Reshaping a nanobody against a YceI-like protein

The target is a lipid/polyisoprenoid-binding YceI-like domain-containing protein from Roseobacteraceae, and the sequence may cover just one domain of it. The binder is a 118-residue nanobody. All structures and binding outcomes here are predictions from computer models, and none has been measured.

Target sequence: MRLANIILAGSLAAAPVYAAELAVPSGTYELKPTHSSLHWQVKHFGISNYTGSFTGLSATLELDAADPENSQLTATVNTASVDTGFPWPEAHDWNAEMAGPEWFNADAFPKAEFTATSLSMTGDNSGEMTGDLTFLGVTKPISMEVSLIGALGERKHADGAVMGFEAMAKFNRSDFGFGMLIPVASDEVTLFINAEFHQIVE

Starting nanobody: EVQLVESGGGLVQPGGSLRLSCAASDYPLRDYVNGWYRQAPGKGREFVAAIDLDDDLYYADSVKGRFTISRDNSKNTVYLQMNSLRAEDTAVYYCAAMDISEIFSGYWGQGTQVTVSS

Structure prediction before any mutation:
């Protein structure tokens, strides 16, 4: 009888609760460095893009799963971890020079720090995040577009929830007093970020 | 050997003017992007002004309207005219000639000190 199946389907319609069951719990998540990356890009002579990275990353997300805009994020980059990808390091150690006093001056400024100040959702899995970047001792707001790539909910055994994000930001590095080779290496920097956050469980 | 030599630095009062010069002996500066940068103690090297291969001009916001970069190809020299000088303009000023064949290098002068104080 369709009526009995409709009633049971109404009870089984609680099964569409899968969208809520796929939600990750509120709590503390930490960036997993082995599954995360930060790449920086500048234009070279306006002709091509040069892309490098920083390998020393850490971040903590205090997630409010019911109200994601109320979550808190802090992130840190080790400035000495710059990786230029220059293909001939024996000819010139650009990683060491860019960590040096004429560039990032990592001895004086060992960290770049980001603290999120707001998140505005732009879609179901996307938003615009603004936060304060401290770089070379200068603090300025930057904005980035953030997308949730995927999530794994809590599991029965051992491992907590996991979320993966991608983000893109653009800013002018001269705003932080970093003007080396402007304009041949562009003032505008594009950041490409991939971050995997793992729930801290007891 | 390629060398850049800055000159024209000195002590000046606030509101005063200086003209910096960057001369090259061994290559035509017009074949390079030429720039001025400055560094105060304990700070990074900041951008001041540049002139590119198409003679397009670039200025840091902090100097726009006060400083003028120019290039005289007949003298193989780049100039920085600095007007309305302020205490925060105090730094060692460096000129650079930047070549597209290098990603993060160029030719640099030794620097010239500019001090703005009463």
């Amino acid at each position: 009888m369709r009526l009995a199946n409709i009633i049971l389907a109404g009870s089984l319609a609680a099964a569409p609760v899968y969208a809520a069951e796929l939600a990750v719990p509120s709590g503390t998540y930490e960036l997993k460095p082995t599954h995360s990356s930060l790449h920086w890009q500048v234009k070279h002579f306006g002709i091509s893009n040069y892309t490098g990275s920083f390998t020393g990353l850490s971040a903590t997300l205090e997630l409010d799963a019911a109200d994601p805009e109320n979550s808190q994020l802090t992130a840190t980059v080790n400035t000495a971890s710059v990786d230029t990808g220059f293909p001939w390091p024996e000819a010139h150690d650009w990683n060491a020079e860019m960590a040096g006093p004429e560039w990032f001056n990592a001895d004086a400024f060992p960290k770049a720090e980001f603290t999120a100040t707001s998140l505005s959702m732009t879609g179901d899995n996307s938003g615009e995040m603004t936060g304060d970047l401290t770089f070379l001792g200068v603090t300025k707001p930057i904005s980035m577009e953030v997308s949730l790539i995927g999530a794994l909910g809590e599991r029965k055994h051992a491992d907590g929830a996991v979320m993966g994000f991608e983000a893109m930001a653009k800013f002018n590095r001269s705003d932080f007093g970093f003007g080396m080779l402007i304009p041949v290496a562009s003032d505008e920097v594009t950041l490409f970020i991939n971050a995997e956050f793992h729930q801290i469980v007891e | 050997e390629v060398q850049l030599v800055e000159s024209g630095g000195g002590l000046v009062q606030p509101g005063g003017s200086l003209r910096l010069s960057c001369a090259a002996s061994d290559y035509p500066l017009r074949d390079y992007v030429n720039g001025w940068y400055r560094q105060a103690p304990g700070k990074g090297r900041e951008f001041v002004a540049a002139i590119d291969l198409d003679d397009d001009l670039y200025y840091a916001d902090s100097v726009k309207g006060r400083f003028t970069i120019s290039r005289d190809n007949s003298k193989n020299t780049v100039y920085l005219q600095m007007n309305s000088l302020r205490a925060e303009d105090t730094a060692v000023y460096y000129c650079a000639a930047m070549d597209i064949s290098e990603i993060f290098s160029g030719y640099w002068g030794q620097g010239t000190q500019v001090t703005v104080s009463s």

Residues are numbered sequentially along each chain, without an antibody numbering scheme. The site on the target includes a largely hydrophobic loop from G177 to A185, strand residues W40, H44 and Y50, the loop residue F45, and helix residues W94 and M98. The nanobody meets the G177–A185 loop mainly with its framework and CDR2, while CDR3 reaches toward the aromatic residues. Both chains have an M98 and an E102, so watch which is meant. Every substitution is in the binder and is made on the best design so far.

1. Does E102D bring about stronger binding than the starting design has? Result: no, predicted binding is about the same. This CDR3 residue makes a backbone hydrogen bond to target H44 as either glutamate or aspartate. Shortening the side chain keeps both that bond and the charge, which may be why so little changes. The starting design stays.

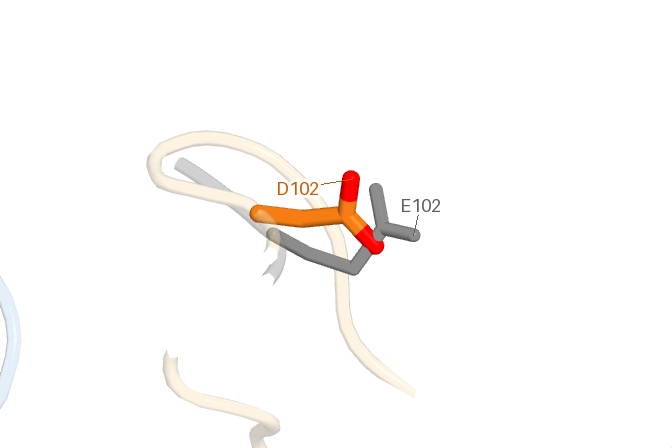
E102D in close-up, with the old side chain gray and the new one orange; target residues are blue in these views, but none is near enough to be drawn here. These views use one predicted model apiece and draw its polar contacts as dashes; the description keeps to bonds found in a majority of the models.

2. What does D99E do to complex formation? Result: it is predicted to leave it essentially unaffected. Either acid at this CDR3 position only grazes target F45. Elsewhere, binder Q39 gains a hydrogen bond to the backbone of target P101, and binder E46 settles against target G177. These additions bring no clear benefit, and the substitution is not kept.

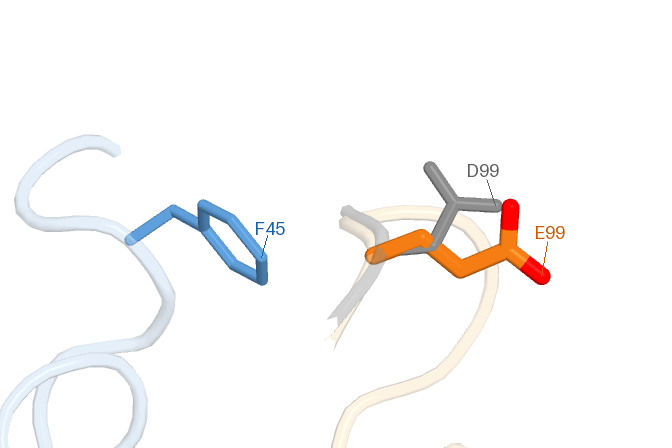
D99E beside target F45.

3. Is M98Y an improvement or a regression in binding? Result: a predicted regression. In CDR3, the binder's methionine rests against target L181 and V184, and tyrosine touches the same residues. The contacts alone don't explain the loss, though a bulky, rigid ring may fit this spot less comfortably than a flexible chain.

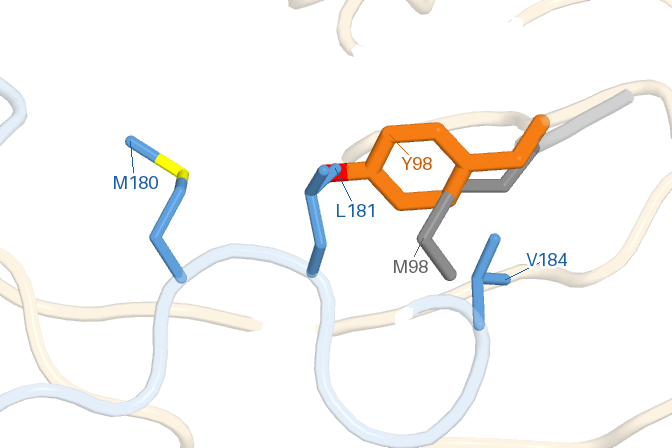
M98Y with target M180, L181 and V184.

4. Would you expect F104W to destabilise the complex? Result: no, predicted stability stays about the same. The CDR3 phenylalanine nestles among target W40, Y50, T84, W94, M98 and W103. Tryptophan holds on to only Y50 and W94, but its larger aromatic surface may make up for the lost partners. With no clear gain, F104 stays.

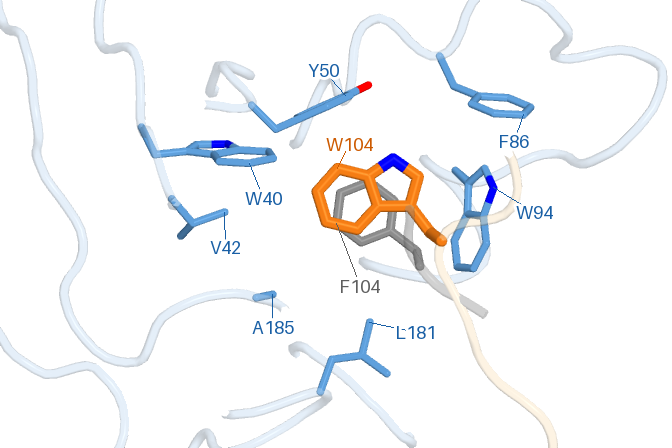
F104W among target residues including W40, Y50, F86 and W94.

5. Does G106A strengthen binding over the best design so far? Result: yes, stronger binding is predicted. The CDR3 glycine has no lasting contact with the target, whereas alanine brushes target L181. Binder E46 also meets target G177, although that contact brought no clear benefit in round 2. The added methyl group plausibly covers a little hydrophobic surface while making the loop less floppy. G106A is carried forward.

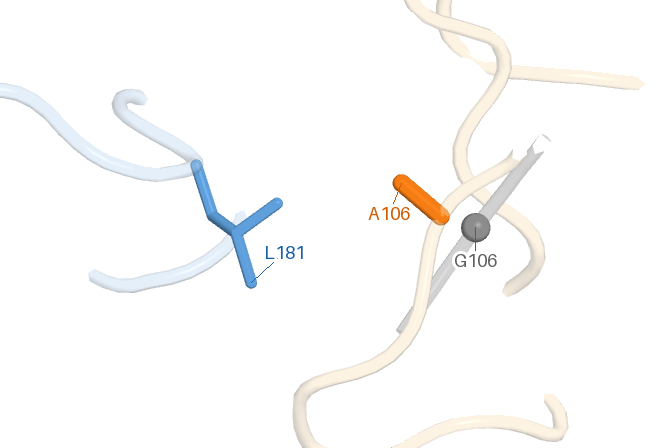
G106A next to target L181.

6. How does I103E affect complex formation? Result: complex formation is predicted to be disfavoured. In the best design so far, this CDR3 isoleucine lies against target H44, Y50 and F86, and glutamate keeps only F86. Binder E102 also loses its backbone hydrogen bond to target H44, and binder F104 slips away from target T84 and M98. A charged group probably suits this aromatic surface poorly and unsettles its neighbours.

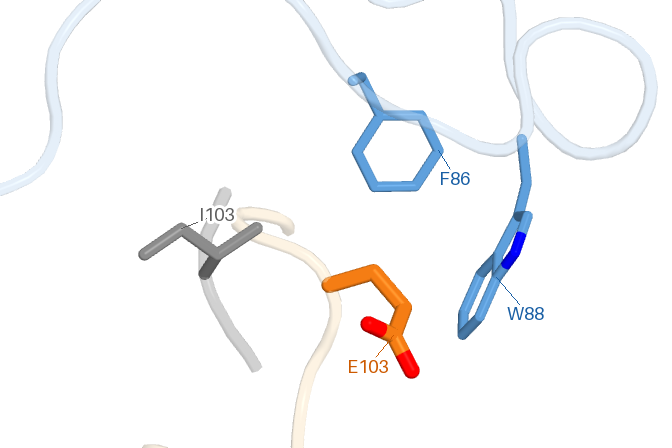
I103E with target F86 and W88, the old binder laid onto the new pose.

7. Is D99L a step forward or back from the best design so far? Result: a step back in predicted binding. Leucine, like aspartate, hardly reaches target F45, so its hydrophobic side chain finds little to bury. Binder E46 also loses contact with target G177. Since glutamate was tolerated here, an acidic or polar residue may help the loop itself, but the direct contacts offer no explanation.

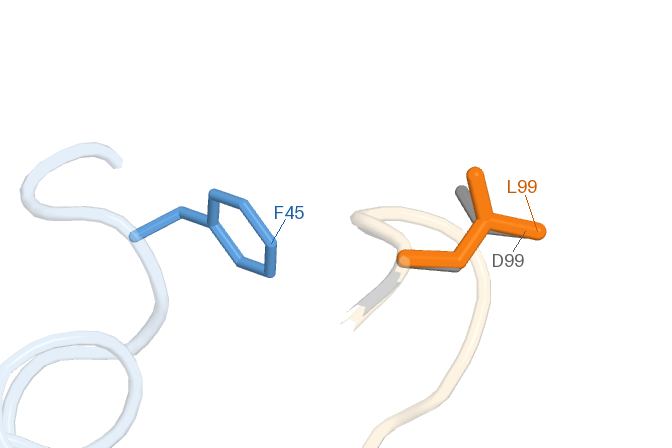
D99L beside target F45.

8. Would you expect Y58K to make the complex less stable? Result: no, its stability likely stays the same. The CDR2 tyrosine leans on target P183, and lysine does too, presumably through the hydrocarbon part of its side chain. Binder R45 adds a backbone-to-backbone hydrogen bond with target M180. A ring seems unnecessary here, but lysine offers no clear advantage, so Y58 remains.

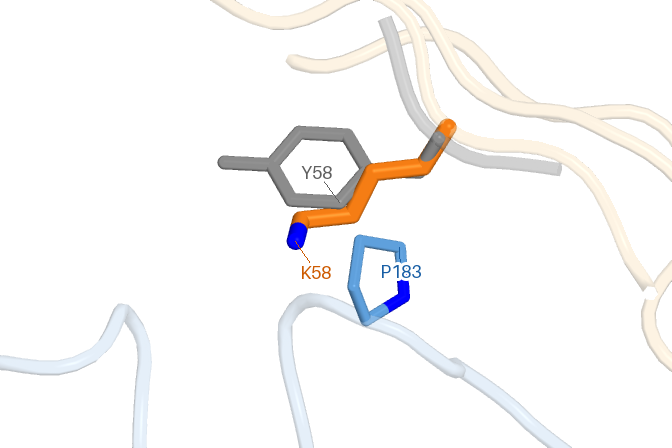
Y58K against target P183.

9. Does I100N give tighter binding than the best design so far? Result: no, binding is predicted to weaken. This CDR3 isoleucine touches target F45 and I47. Asparagine retains F45 but loses I47, and binder I103 loses target F86. A small polar amide is probably a poor substitute for a branched hydrocarbon beside these nonpolar residues.

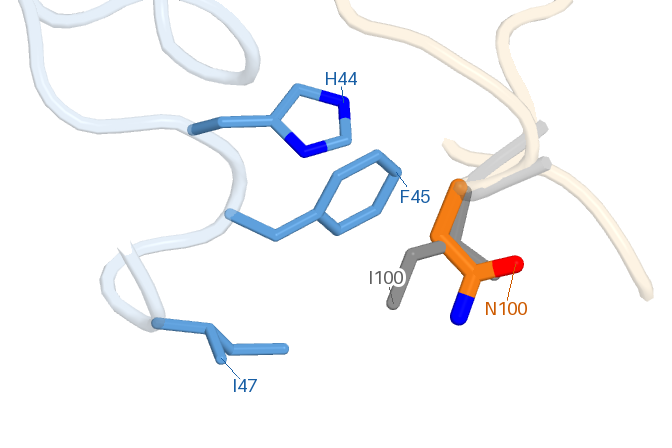
I100N with target H44, F45 and I47.

10. What is the effect of I103L on complex formation? Result: it is predicted to be less favourable. Leucine keeps target Y50 and F86, adds W94, and trades packing against H44 for a backbone hydrogen bond to it. Binder F104 gains target H44 and A185 but loses T84, while binder Y37 and E46 lose target G179 and G177, respectively. Moving one branch of the side chain seems enough to shift how the nanobody sits.

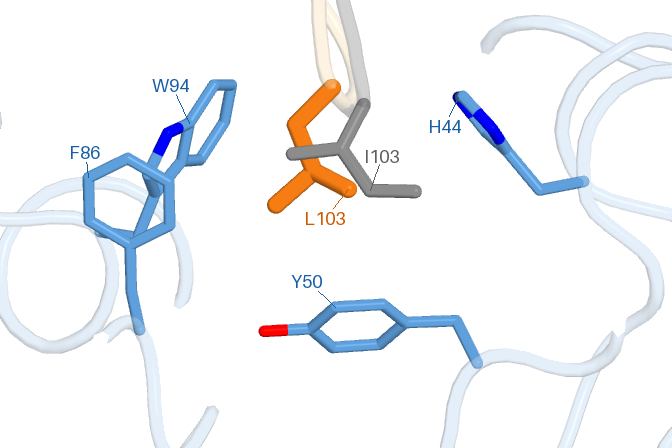
I103L with target H44, Y50, F86 and W94.

11. Does I103M count as an improvement or a regression? Result: a regression in modelled binding. Methionine also swaps packing on target H44 for a backbone hydrogen bond, and it spreads across Y50, T84, F86 and W94. Binder W108 gains target L181 as well, so lost contacts hardly account for the outcome. Glutamate, leucine and methionine all lack isoleucine's branch close to the backbone, which may help hold CDR3 in shape.

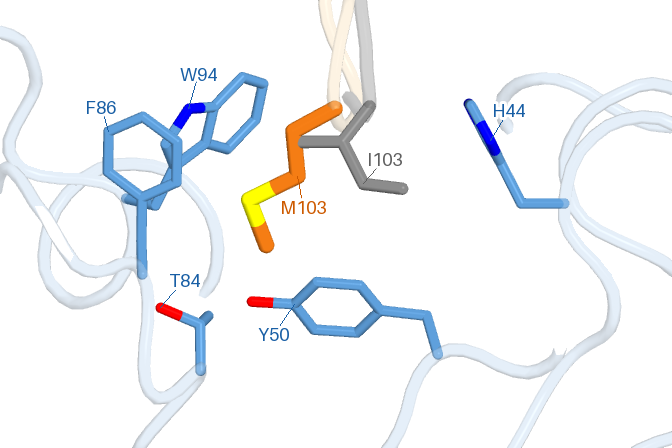
I103M with target H44, Y50, T84, F86 and W94.

12. Would you expect A50P to destabilise the complex? Result: yes, it is predicted to be greatly destabilised. Both alanine and proline at this CDR2 position touch target P183. However, binder R45 loses its backbone-to-backbone hydrogen bond with target G179, binder Y37 loses G179 too, and binder E46 loses target G177. A new backbone hydrogen bond from binder I103 to target H44, and contact between binder F104 and target W40, do not compensate. Proline restricts the backbone and lacks an amide hydrogen, so it may distort the face that holds the target loop.

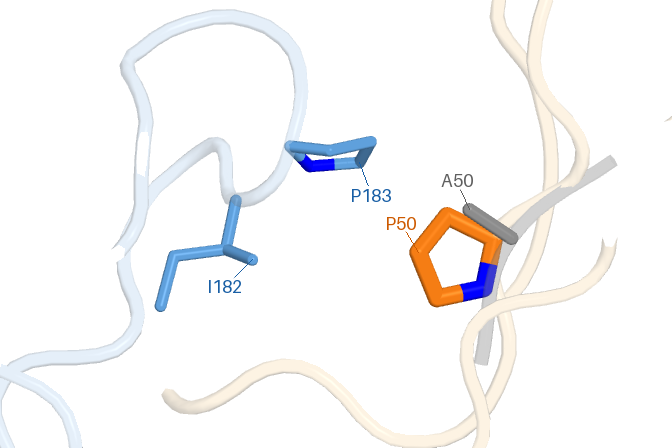
A50P with target I182 and P183.

13. Does M98Q bring stronger binding than the best design so far? Result: yes, predicted binding is far stronger. Glutamine rests on target L181 and V184 just as methionine does, and the differences appear around it. Binder D52 gains target F45, binder I103 exchanges target F86 for A185, and binder I100 lets go of target I47. The backbone hydrogen bond to target H44 passes from binder E102 to I100. Unlike tyrosine, glutamine is about as slim as methionine, and its polar tip may let CDR3 settle differently, though the contacts do not establish the cause. M98Q is carried forward alongside G106A.

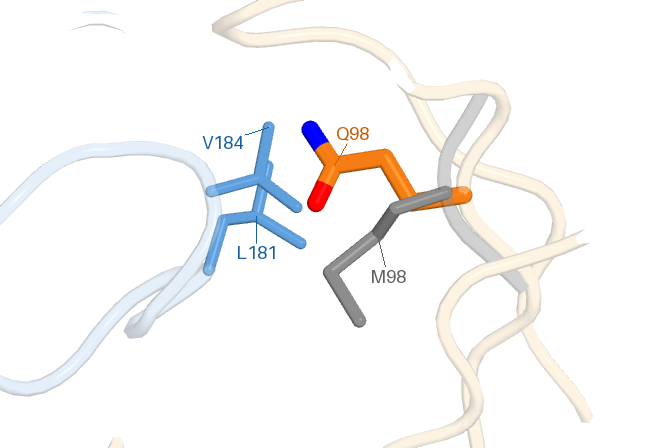
M98Q against target L181 and V184.

14. How does complex formation respond to S105P? Result: it is predicted to be strongly disfavoured. The CDR3 serine only skims target W94 and L181, while proline presses more firmly on W94. But binder F104 loses target W40, binder Q39 loses its hydrogen bond to the backbone of target P101, and binder R45 loses its salt bridge with target E102. A stiffened backbone probably misplaces the loop, at a cost well beyond the local gain.

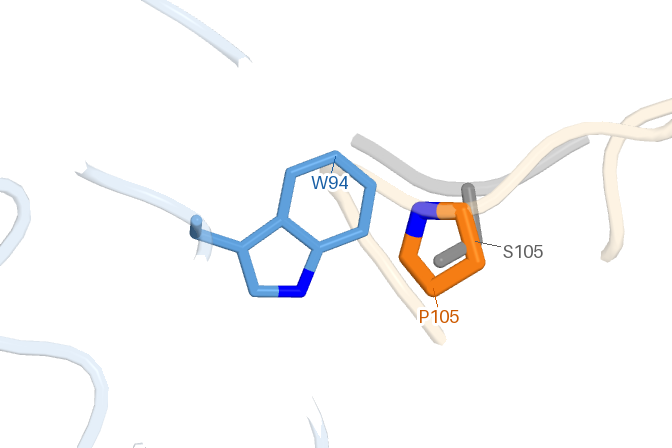
S105P beside target W94.

15. In terms of binding, is F104D an advance or a setback? Result: a large predicted setback. Phenylalanine sits among target W40, Y50, W94, M98 and W103, and aspartate gives up all of them for a hydrogen bond to target H92. Binder D52 loses target F45, binder I103 loses target H44, and binder I100 packs against H44 but no longer hydrogen bonds to it. Binder F47 gains target P183. Given that tryptophan was tolerated, this pocket appears to need a large nonpolar ring, which a small charged group cannot replace.

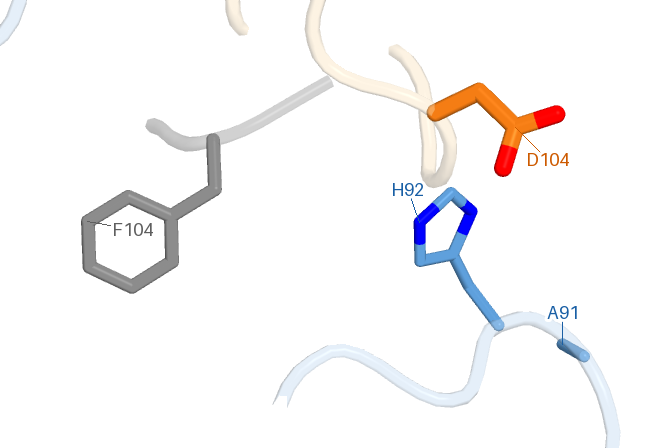
F104D with target A91 and H92, the old binder laid onto the new pose.

The best design overall is M98Q/G106A. It is predicted to bind far better than the starting nanobody, and its interface is modelled with confidence.

Final nanobody: EVQLVESGGGLVQPGGSLRLSCAASDYPLRDYVNGWYRQAPGKGREFVAAIDLDDDLYYADSVKGRFTISRDNSKNTVYLQMNSLRAEDTAVYYCAAQDISEIFSAYWGQGTQVTVSS

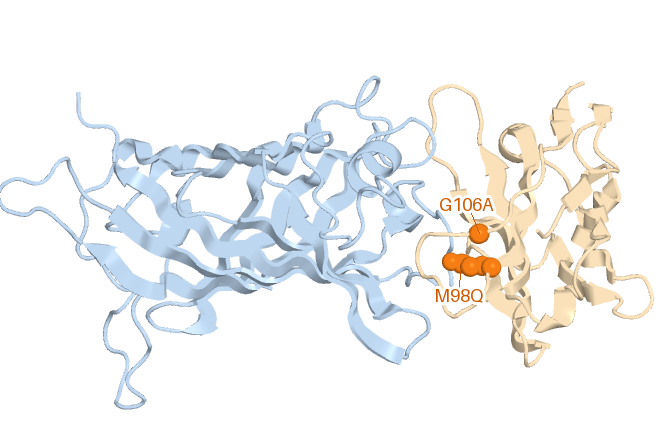
The whole final complex, with the target pale blue, the binder pale orange and the side chains that differ from the start as orange spheres.

So what does this target want from a binder? The predictions favour a framework that grips the target's G179–I182 stretch through binder Y37, R45, F47 and W108, with R45 also pairing with target E102. These binder positions were not varied, so the evidence for them is their contacts. Against target P183, the models favour alanine over proline at binder position 50 and accept tyrosine or lysine at 58.

In CDR3, the predictions favour an aromatic ring at 104 for the pocket around target Y50 and W94, isoleucine at 100 against target F45, and isoleucine at 103 against target H44 and Y50. Beside target L181, they favour glutamine at 98 and alanine at 106. Either acid serves at 99 and 102. They disfavour proline at 50 or 105, an acid at 103 or 104, asparagine at 100, leucine at 99 and tyrosine at 98. Even leucine and methionine fall short at 103, so a side chain that touches more of the target is not necessarily predicted to bind it better.